# Fitting a helical minibinder to a charged site with a hydrophobic patch

The DUF1059 domain-containing protein from Rhodococcus presents a binder with two kinds of chemistry at once. Its helical site is rich in arginines, carboxylates and glutamines, which are costly to pull out of water unless they find polar partners. Among them lie methionines, an isoleucine and a terminal leucine, which suit nonpolar neighbors. A binder has to cover the oily groups without stranding the charged ones.

Target sequence: MLAKPCEQAQNCDMKHTMSDDELRRAIREIQDRAHDARKRGDDVAAEELDRTVRGYQEQMMQRL

Starting minibinder, 84 residues: SQAAVRAGVRFLRKMLRKIRRVVRRSKKPKRIRRALRRKVRKLFRAVDRHEPIALPDPAGSPRAHDNLANYIVDLIAEVRAKLL

Predicted starting complex, target first:
Amino acid sequence: MLAKPCEQAQNCDMKHTMSDDELRRAIREIQDRAHDARKRGDDVAAEELDRTVRGYQEQMMQRL
Amino acid sequence: SQAAVRAGVRFLRKMLRKIRRVVRRSKKPKRIRRALRRKVRKLFRAVDRHEPIALPDPAGSPRAHDNLANYIVDLIAEVRAKLL
Repeated sequence: MLAKPCEQAQNCDMKHTMSDDELRRAIREIQDRAHDARKRGDDVAAEELDRTVRGYQEQMMQRL
Repeated sequence: SQAAVRAGVRFLRKMLRKIRRVVRRSKKPKRIRRALRRKVRKLFRAVDRHEPIALPDPAGSPRAHDNLANYIVDLIAEVRAKLL
């Protein structure tokens, strides 16, 4: 019995169409995680999270 | 340094408020929007570069840059809601 791929596709569609408020909230959450990773010395995790933030910032810029 | 980024954000806010008139008067509105995106991208890069090197105040270093970057994000959202 296979999982429902259609549900996964709908979730991907919602992720690609985040509202401005959802995107802003996501940026803040990831920035908090990057801050926490830096505090514990996990520079690899912090850098990956920083890349994610830059990706979300780019999405905001493309909406101009 | 934080003051310089804040000045850049104020300049960007003024320009984004005028963008509707600028685009309406332009024969190439997509080029103007693209140029604006490039300027905003440069501002994000300036905020990023500031954090590792330029802040003498360690208490403000990582969260200050996050706050400035978030000012830019909030300004984009404001312009989209009201001006674009």

In the starting model, binder helix 2 lies along the end of the target chain, from Gln57 to Leu64. Binder helix 3 follows the target helix bearing Asp20, Arg24, Gln31 and His35, and also reaches target Met60, Met61 and Leu64.

All structures, and whether each change favors or disfavors binding, are computed predictions that no measurement has checked. Each mutant is built on the best design so far, the incumbent, and compared with it. Residues belong to the binder unless marked as the target's.

## The middle of helix 3

Val73 to Trp is predicted to impair binding severely. The valine fits among target Arg24, Ile27 and Met60. The indole leaves Ile27 and reaches target Asp20 and Leu23, while the binder shifts and Arg37 loses its hold on target Met61 and Leu64. The ring is probably too large for this space, and the starting design stays.

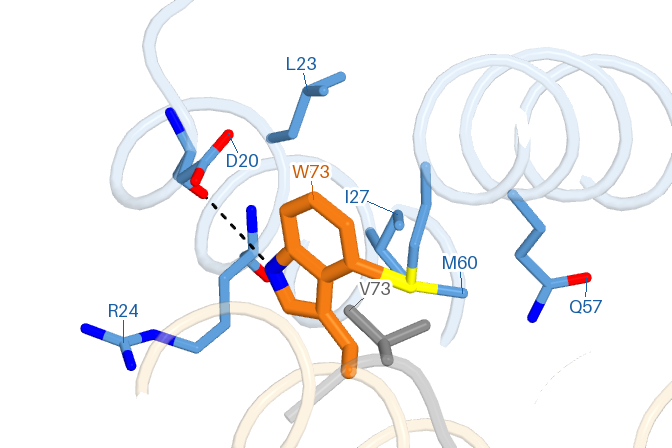
Val73 to Trp, with the old side chain in gray, the new one in orange, and target residues including Arg24, Ile27 and Met60 in blue. The close-ups each come from a single predicted structure, whose polar contacts are dashed; a bond that most other predictions lack is treated as absent in the text.

Tyr71 to Asp comes out ahead in the prediction and is carried forward. Neither side chain has a lasting contact with the target, and elsewhere Arg37 merely slips off target Met61, so the contacts do not explain the gain. An added negative charge might suit the arginine-rich target helix from a distance, but that is conjecture.

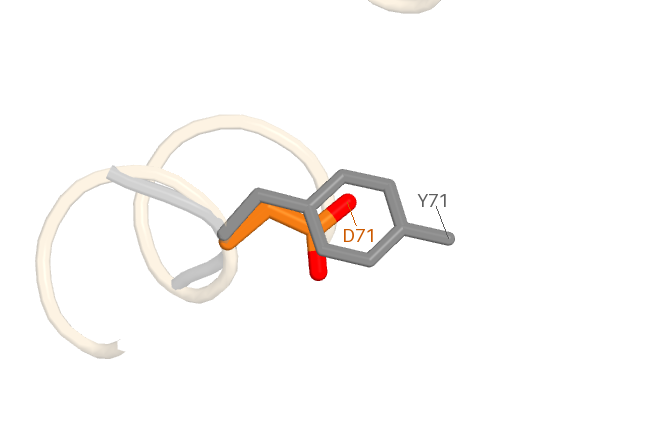
Tyr71 to Asp, with no target residue near enough to draw.

Together, Gln2 to Arg, Ala46 to Glu and Val73 to Leu are predicted to be neutral, and are not kept. Positions 2 and 46 stay clear of the target. Leu73 remains against target Ile27 and Met60, trading target Arg24 for Gln57. The position seems to accept a modestly larger aliphatic group, though it could not accommodate an indole.

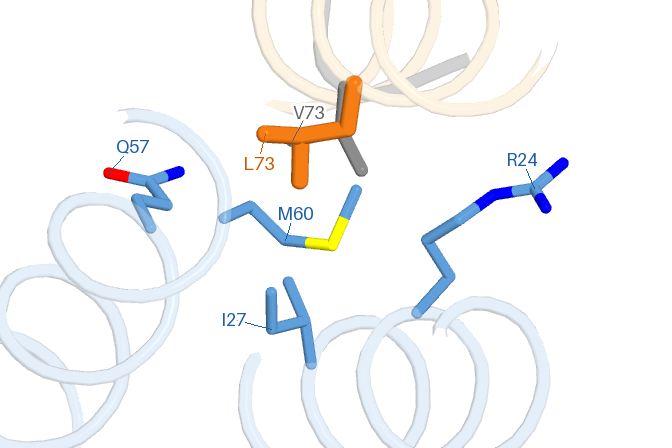
Val73 to Leu among target Arg24, Ile27, Gln57 and Met60.

## Helix 2 and the end of the target chain

The combination of Arg33 to Ile, Arg41 to Val and Ala69 to Asn is expected to hurt. Ile33 still touches target Leu64 but cannot donate the arginine's hydrogen bond to its backbone. Val41 likewise stays against target Met61 but gives up a salt bridge to target Glu58. Position 69 only grazes the target in either form. The lost polar links are a plausible cause, though no mutation is isolated.

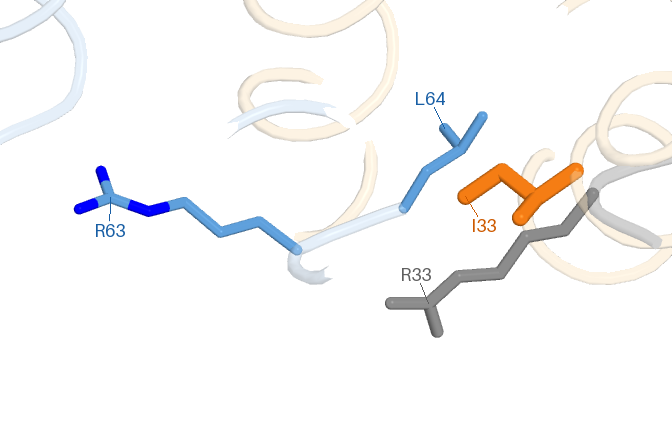
Arg33 to Ile beside target Arg63 and Leu64.

Arg33 to Gly, Arg37 to Ile and Arg80 to Lys bring a large predicted loss. Gly33 lets go of target Leu64, whereas Ile37 still touches it. On helix 3, Lys80 preserves the salt bridge to target Asp20 and the hydrogen bond to the backbone of target Arg63. Leu36, Val40 and Arg41 all lose contacts, suggesting that helix 2 loosens, perhaps partly because glycine supports helices poorly.

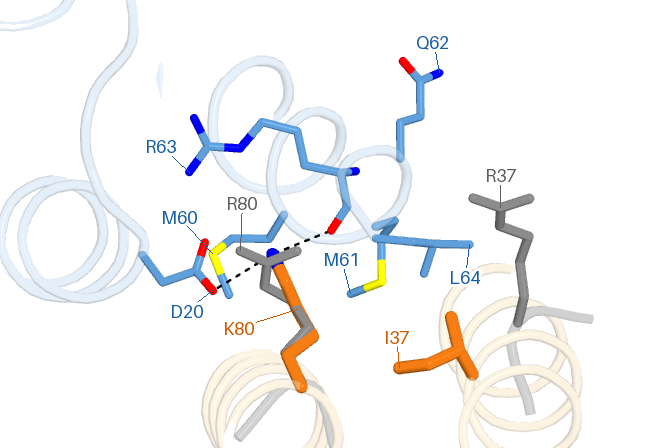
Arg80 to Lys and Arg37 to Ile, with target Asp20 and Met60 through Leu64.

Phe44 to Thr leaves predicted binding about where it was. The ring rests on target Gln57 and Met61, while threonine only brushes Met61, and Arg33 and Leu36 also lose some contact with target Leu64. An aromatic residue at an interface can evidently contribute less than its appearance suggests. The incumbent keeps Phe44.

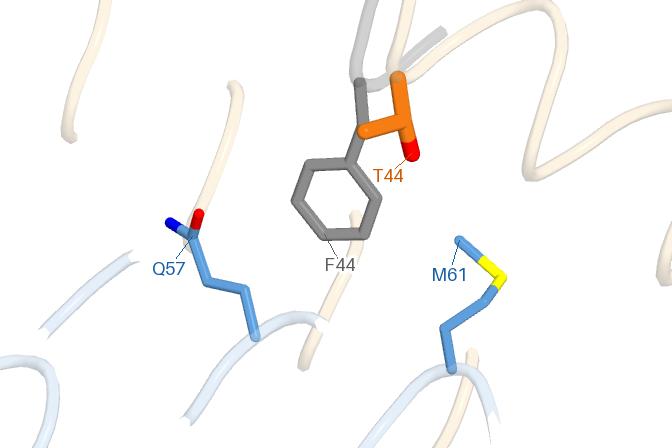
Phe44 to Thr next to target Gln57 and Met61.

Val40 to Phe is also predicted to be neutral and is set aside. Both side chains lie against target Met61 and Leu64. Around them, Arg37 gains contact with that methionine and Arg80 with that leucine, while Leu36 loses it. The extra bulk appears to redistribute the packing without improving it.

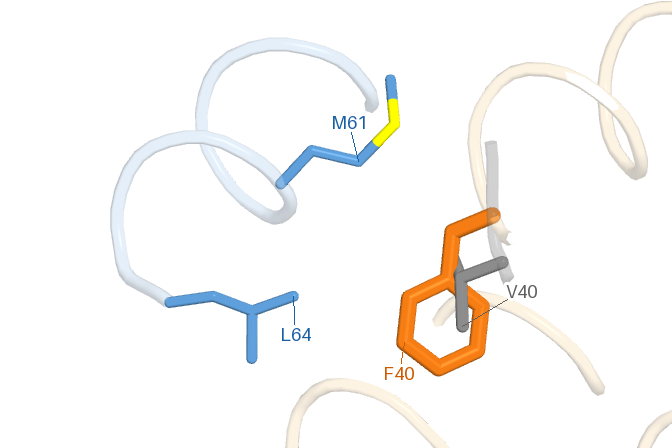
Val40 to Phe against target Met61 and Leu64.

## The flank near target His35 and Arg54

Leu36 to Ile, Asp48 to Leu and Asp66 to Glu are jointly predicted to be beneficial, and this mutant becomes the incumbent. Ile36 withdraws from target Leu64. Leu48 exchanges a salt bridge with target Arg54 for a hydrogen bond from its own backbone, and nestles against target Arg54 and Gln57. Glu66, a methylene longer than aspartate, reaches target His35 with a hydrogen bond, and binder Arg63 forms one there too. Arg41 now bonds to the backbone of target Leu64. With so much changing, no single mutation can take the credit.

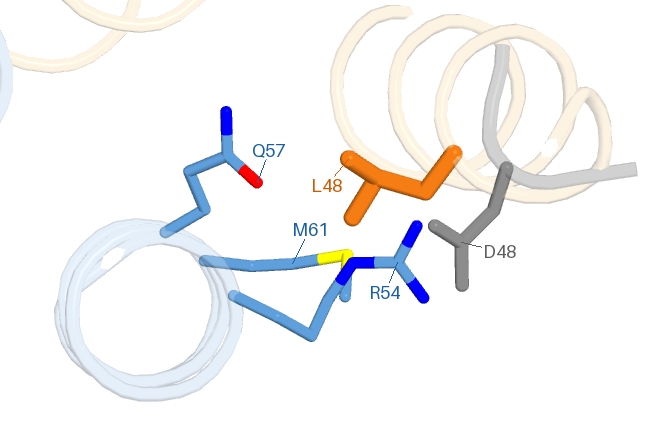
Asp48 to Leu near target Arg54, Gln57 and Met61, with the old binder overlaid on the new pose.

A mutant carrying Phe44 to Ile, Arg63 to Glu and Ile76 to Val falls far behind in the prediction. Binder Arg63 pairs with target Asp32 and hydrogen-bonds to target His35, but glutamate engages neither. Ile44 loses target Gln57, and Val76 retains target Met60 and Leu64. Since position 44 tolerated threonine earlier, the charge reversal near an aspartate is the leading suspect, although the smaller side chain at 76 may contribute.

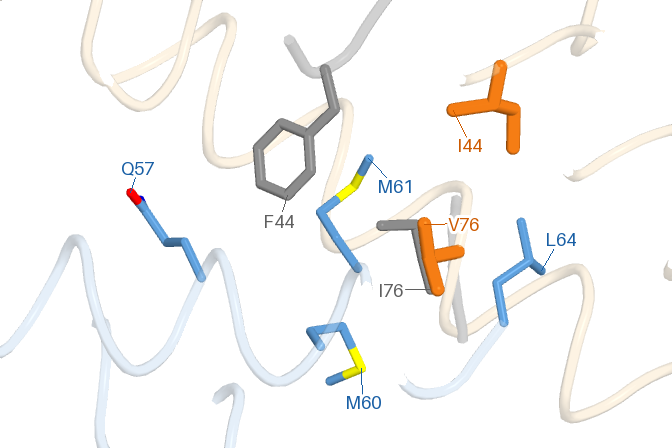
Ile76 to Val and Phe44 to Ile, with target Gln57, Met60, Met61 and Leu64.

Taken alone, the reversion Glu66 to Asp is expected neither to help nor to hurt, so Glu66 stays. Aspartate still touches target Gln31, but the hydrogen bonds from binder positions 66 and 63 to target His35 disappear. Those bonds seem to be worth little, and the earlier gain more likely involves position 36 or 48.

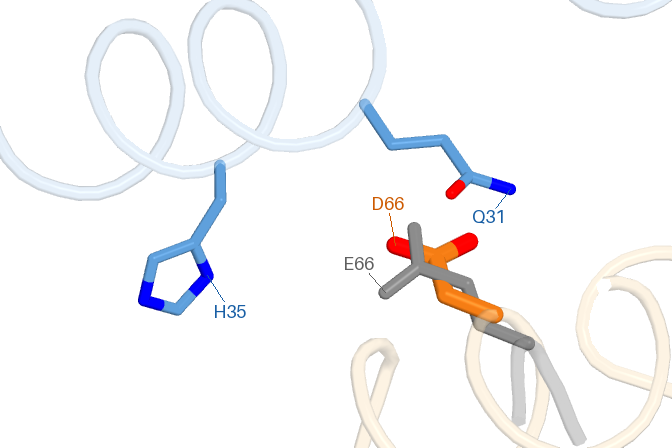
Glu66 to Asp beside target Gln31 and His35.

Combining Phe11 to Tyr and Val23 to Ile with Glu66 to Asp again gives no predicted change. Both helix 1 positions are away from the target in this pose, and the same bonds to target His35 drop out. None of these mutations is adopted here.

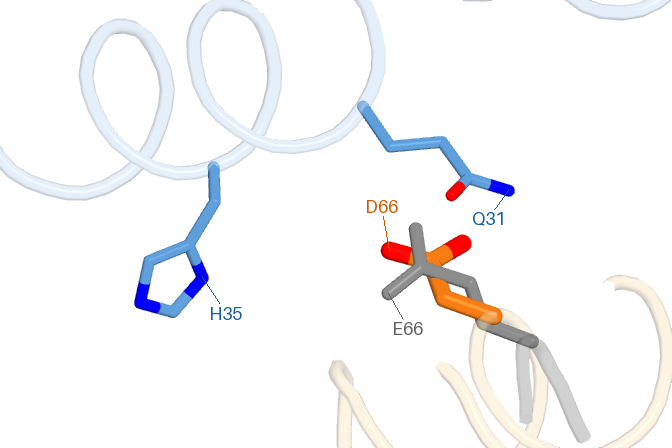
Glu66 to Asp in the combined mutant, with target Gln31 and His35.

## Helices 2 and 3 and their surroundings

Pro56 to Ala, in helix 2, comes out level with the incumbent in the prediction and is not retained. Neither residue holds a contact with the target. Replacing proline frees the backbone and restores an amide hydrogen, but the interface shows no response.

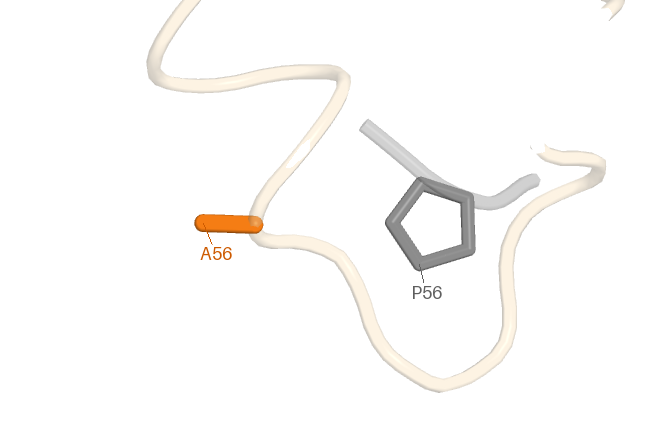
Pro56 to Ala, with the old binder overlaid on the new pose and no target residue within drawing range.

Arg45 to Glu, Asn70 to Met and Val79 to Phe are predicted to be deleterious as a set. Positions 45 and 79 keep their respective partners, target Met61 and Leu64. Met70 surrenders a hydrogen bond to target Gln31 and lies across target Arg24, Ile27 and Arg28 instead. Hydrogen bonds to target His35 and Leu64 also go, and binder Arg63 approaches the similarly charged target Arg28. The added nonpolar contact apparently fails to repay these costs.

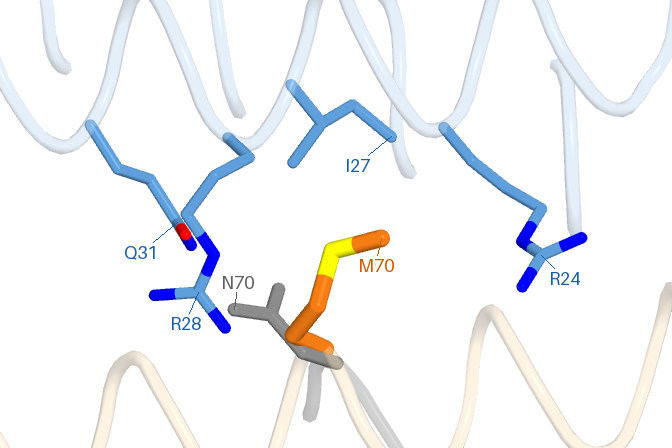
Asn70 to Met among target Arg24, Ile27, Arg28 and Gln31.

Lys28 to Leu, Pro56 to Ala and Glu66 to Asp together are predicted to improve binding, and all three pass into the incumbent. Neither loop position 28 nor position 56 contacts the target, and Asp66 keeps target Gln31 while releasing His35. The binder as a whole, however, moves: Phe11 on helix 1 now meets target Arg54, Gln57 and Glu58, while Arg37 and Val40 on helix 2 leave target Leu64.

The mutations at 56 and 66 were each neutral alone, which points to Leu28 or to the combination. Residues outside an interface may thus influence which surface the binder presents.

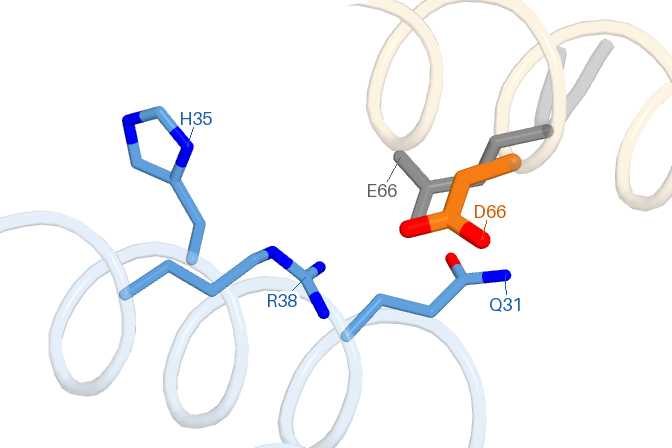
Glu66 to Asp with target Gln31, His35 and Arg38.

## Around target Met61, Arg24 and Asp20

Lys14 to Ala is expected to hurt. In the shifted pose, this helix 1 lysine leans on target Met61, which alanine cannot reach. Lysine's methylene chain can serve as a hydrophobic surface, and losing that cover is the likely cost of this single mutation.

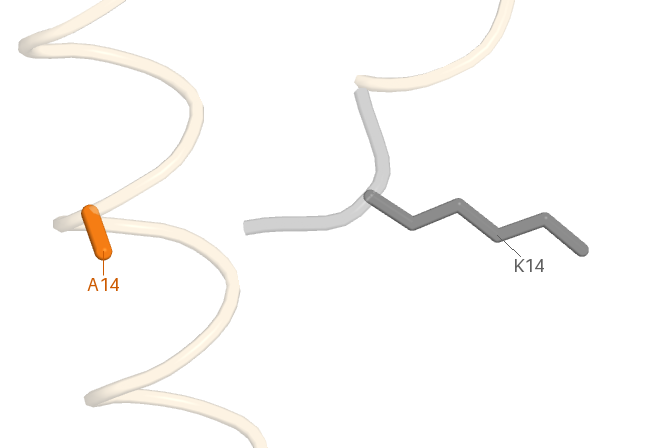
Lys14 to Ala, with the old binder overlaid on the new pose and no target residue close enough to show.

With Phe11 to Glu, Asp74 to Glu and Ala77 to Asp, the result is a predicted loss. The phenyl ring spans target Arg54, Gln57, Glu58 and Met61, of which Glu11 keeps only Arg54. Glu74 drops the salt bridge to target Arg24 despite having the same charge as before. Asp77 takes over that bridge but sits near the negative target Asp20. Reduced packing and repulsion could both outweigh a new pairing of Lys14 with target Glu58.

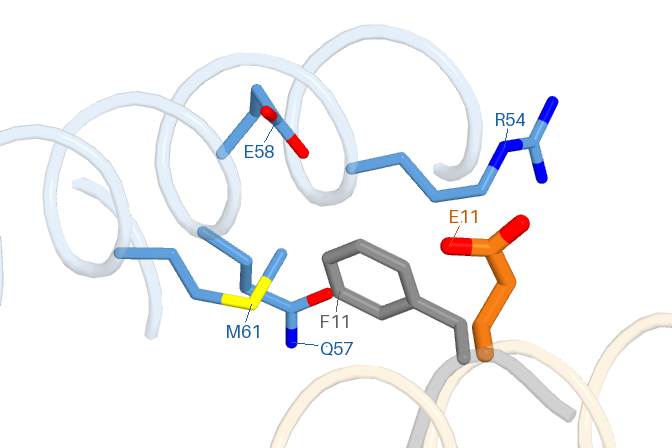
Phe11 to Glu facing target Arg54, Gln57, Glu58 and Met61.

Met15 to His, Asp74 to Trp and Arg80 to Lys are predicted to be strongly deleterious. His15 stays on target Met61 and adds a hydrogen bond to the backbone of target Gln57. Trp74 touches target Arg24 but cannot balance its charge. Lys80 holds target Asp20 yet loses the bond to the backbone of target Arg63. Phe11 and Ile76 also part from target Met61, so the damage may be both polar and hydrophobic.

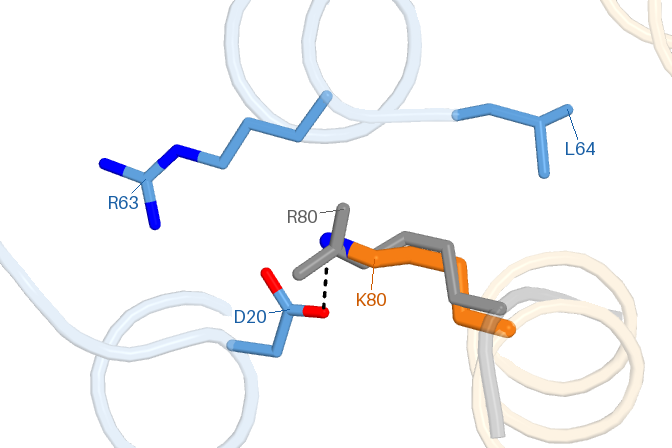
Arg80 to Lys with target Asp20, Arg63 and Leu64.

The mutant with Met15 to Arg, Val79 to Met and Arg80 to Gln comes out behind in the prediction. Arg15 hydrogen-bonds to target Gln57 but brings positive charge near target Arg54, and Phe11 loses most of its footing. Met79 remains on target Leu64. Gln80 keeps the bond to the backbone of target Arg63 but, being uncharged, forfeits the salt bridge to target Asp20. Either the disturbed helix 1 or the missing bridge could be responsible.

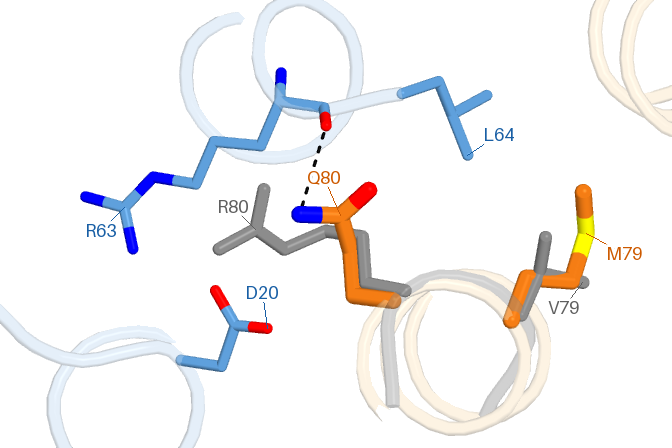
Arg80 to Gln and Val79 to Met near target Asp20, Arg63 and Leu64.

Met15 to Lys, Pro62 to Arg and Val73 to Leu yield neither a predicted gain nor a loss, and the incumbent stands. Lys15 still covers target Met61, although Phe11 slips off it. Arg62 forms a salt bridge with target Asp50 while lying close to the positive target Arg38, effects that may cancel. Leu73 again settles among target Ile27, Gln57 and Met60.

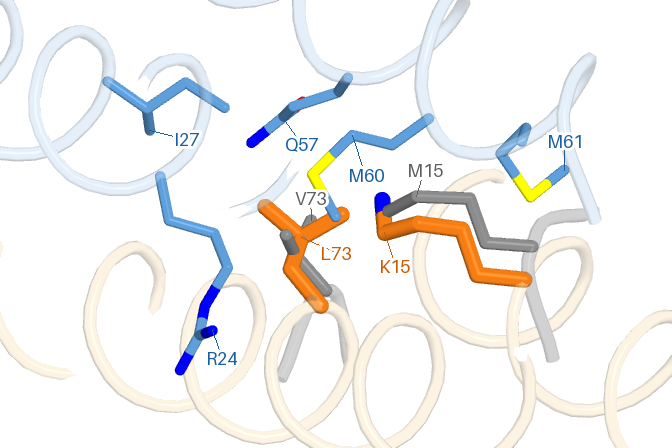
Val73 to Leu and Met15 to Lys, with target Arg24, Ile27, Gln57, Met60 and Met61.

## The whole interface

The best design overall is the incumbent formed by Lys28 to Leu, Pro56 to Ala and Glu66 to Asp. It also carries Tyr71 to Asp, Leu36 to Ile and Asp48 to Leu, while position 66 is back to its starting residue. It comes out far ahead of the start in predicted binding, and its interface is modelled with confidence.

Final sequence: SQAAVRAGVRFLRKMLRKIRRVVRRSKLPKRIRRAIRRKVRKLFRAVLRHEPIALADPAGSPRAHDNLANDIVDLIAEVRAKLL

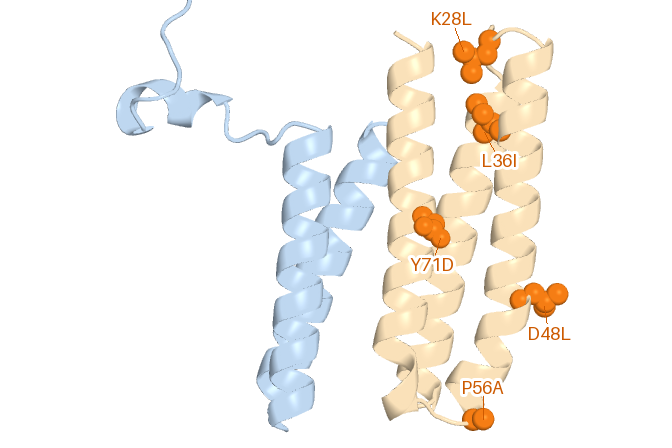
The final complex, with the target in pale blue, the binder in pale orange, and side chains that differ from the start as orange spheres.

The predictions favor nonpolar cover for target Met60, Met61 and Leu64. In the final pose, helix 1 supplies it through Phe11, Lys14, Met15, Lys18 and Val22, and helix 3 through Val73, Ile76 and Val79. Single mutations give the clearest guidance: keep a long side chain at 14 and avoid tryptophan's bulk at 73, where valine or leucine fits.

Around that patch, they favor matched polar partners on helix 3: Arg63 for target Asp32, Asn70 for target Gln31, Asp74 for target Arg24, and Arg80 for target Asp20 and the backbone of target Arg63. Every mutant that replaces one of these falls behind in the prediction, even when charge is conserved, though each also carries other mutations. Hydrogen bonds to target His35 appear dispensable.

On this evidence, the predictions disfavor trading these polar pairs for bulk, reversing their charges, or swapping the ring at 11 for an acid. They also reward attention to positions beyond the contact surface, since none of the retained mutations is among the final pose's direct contacts.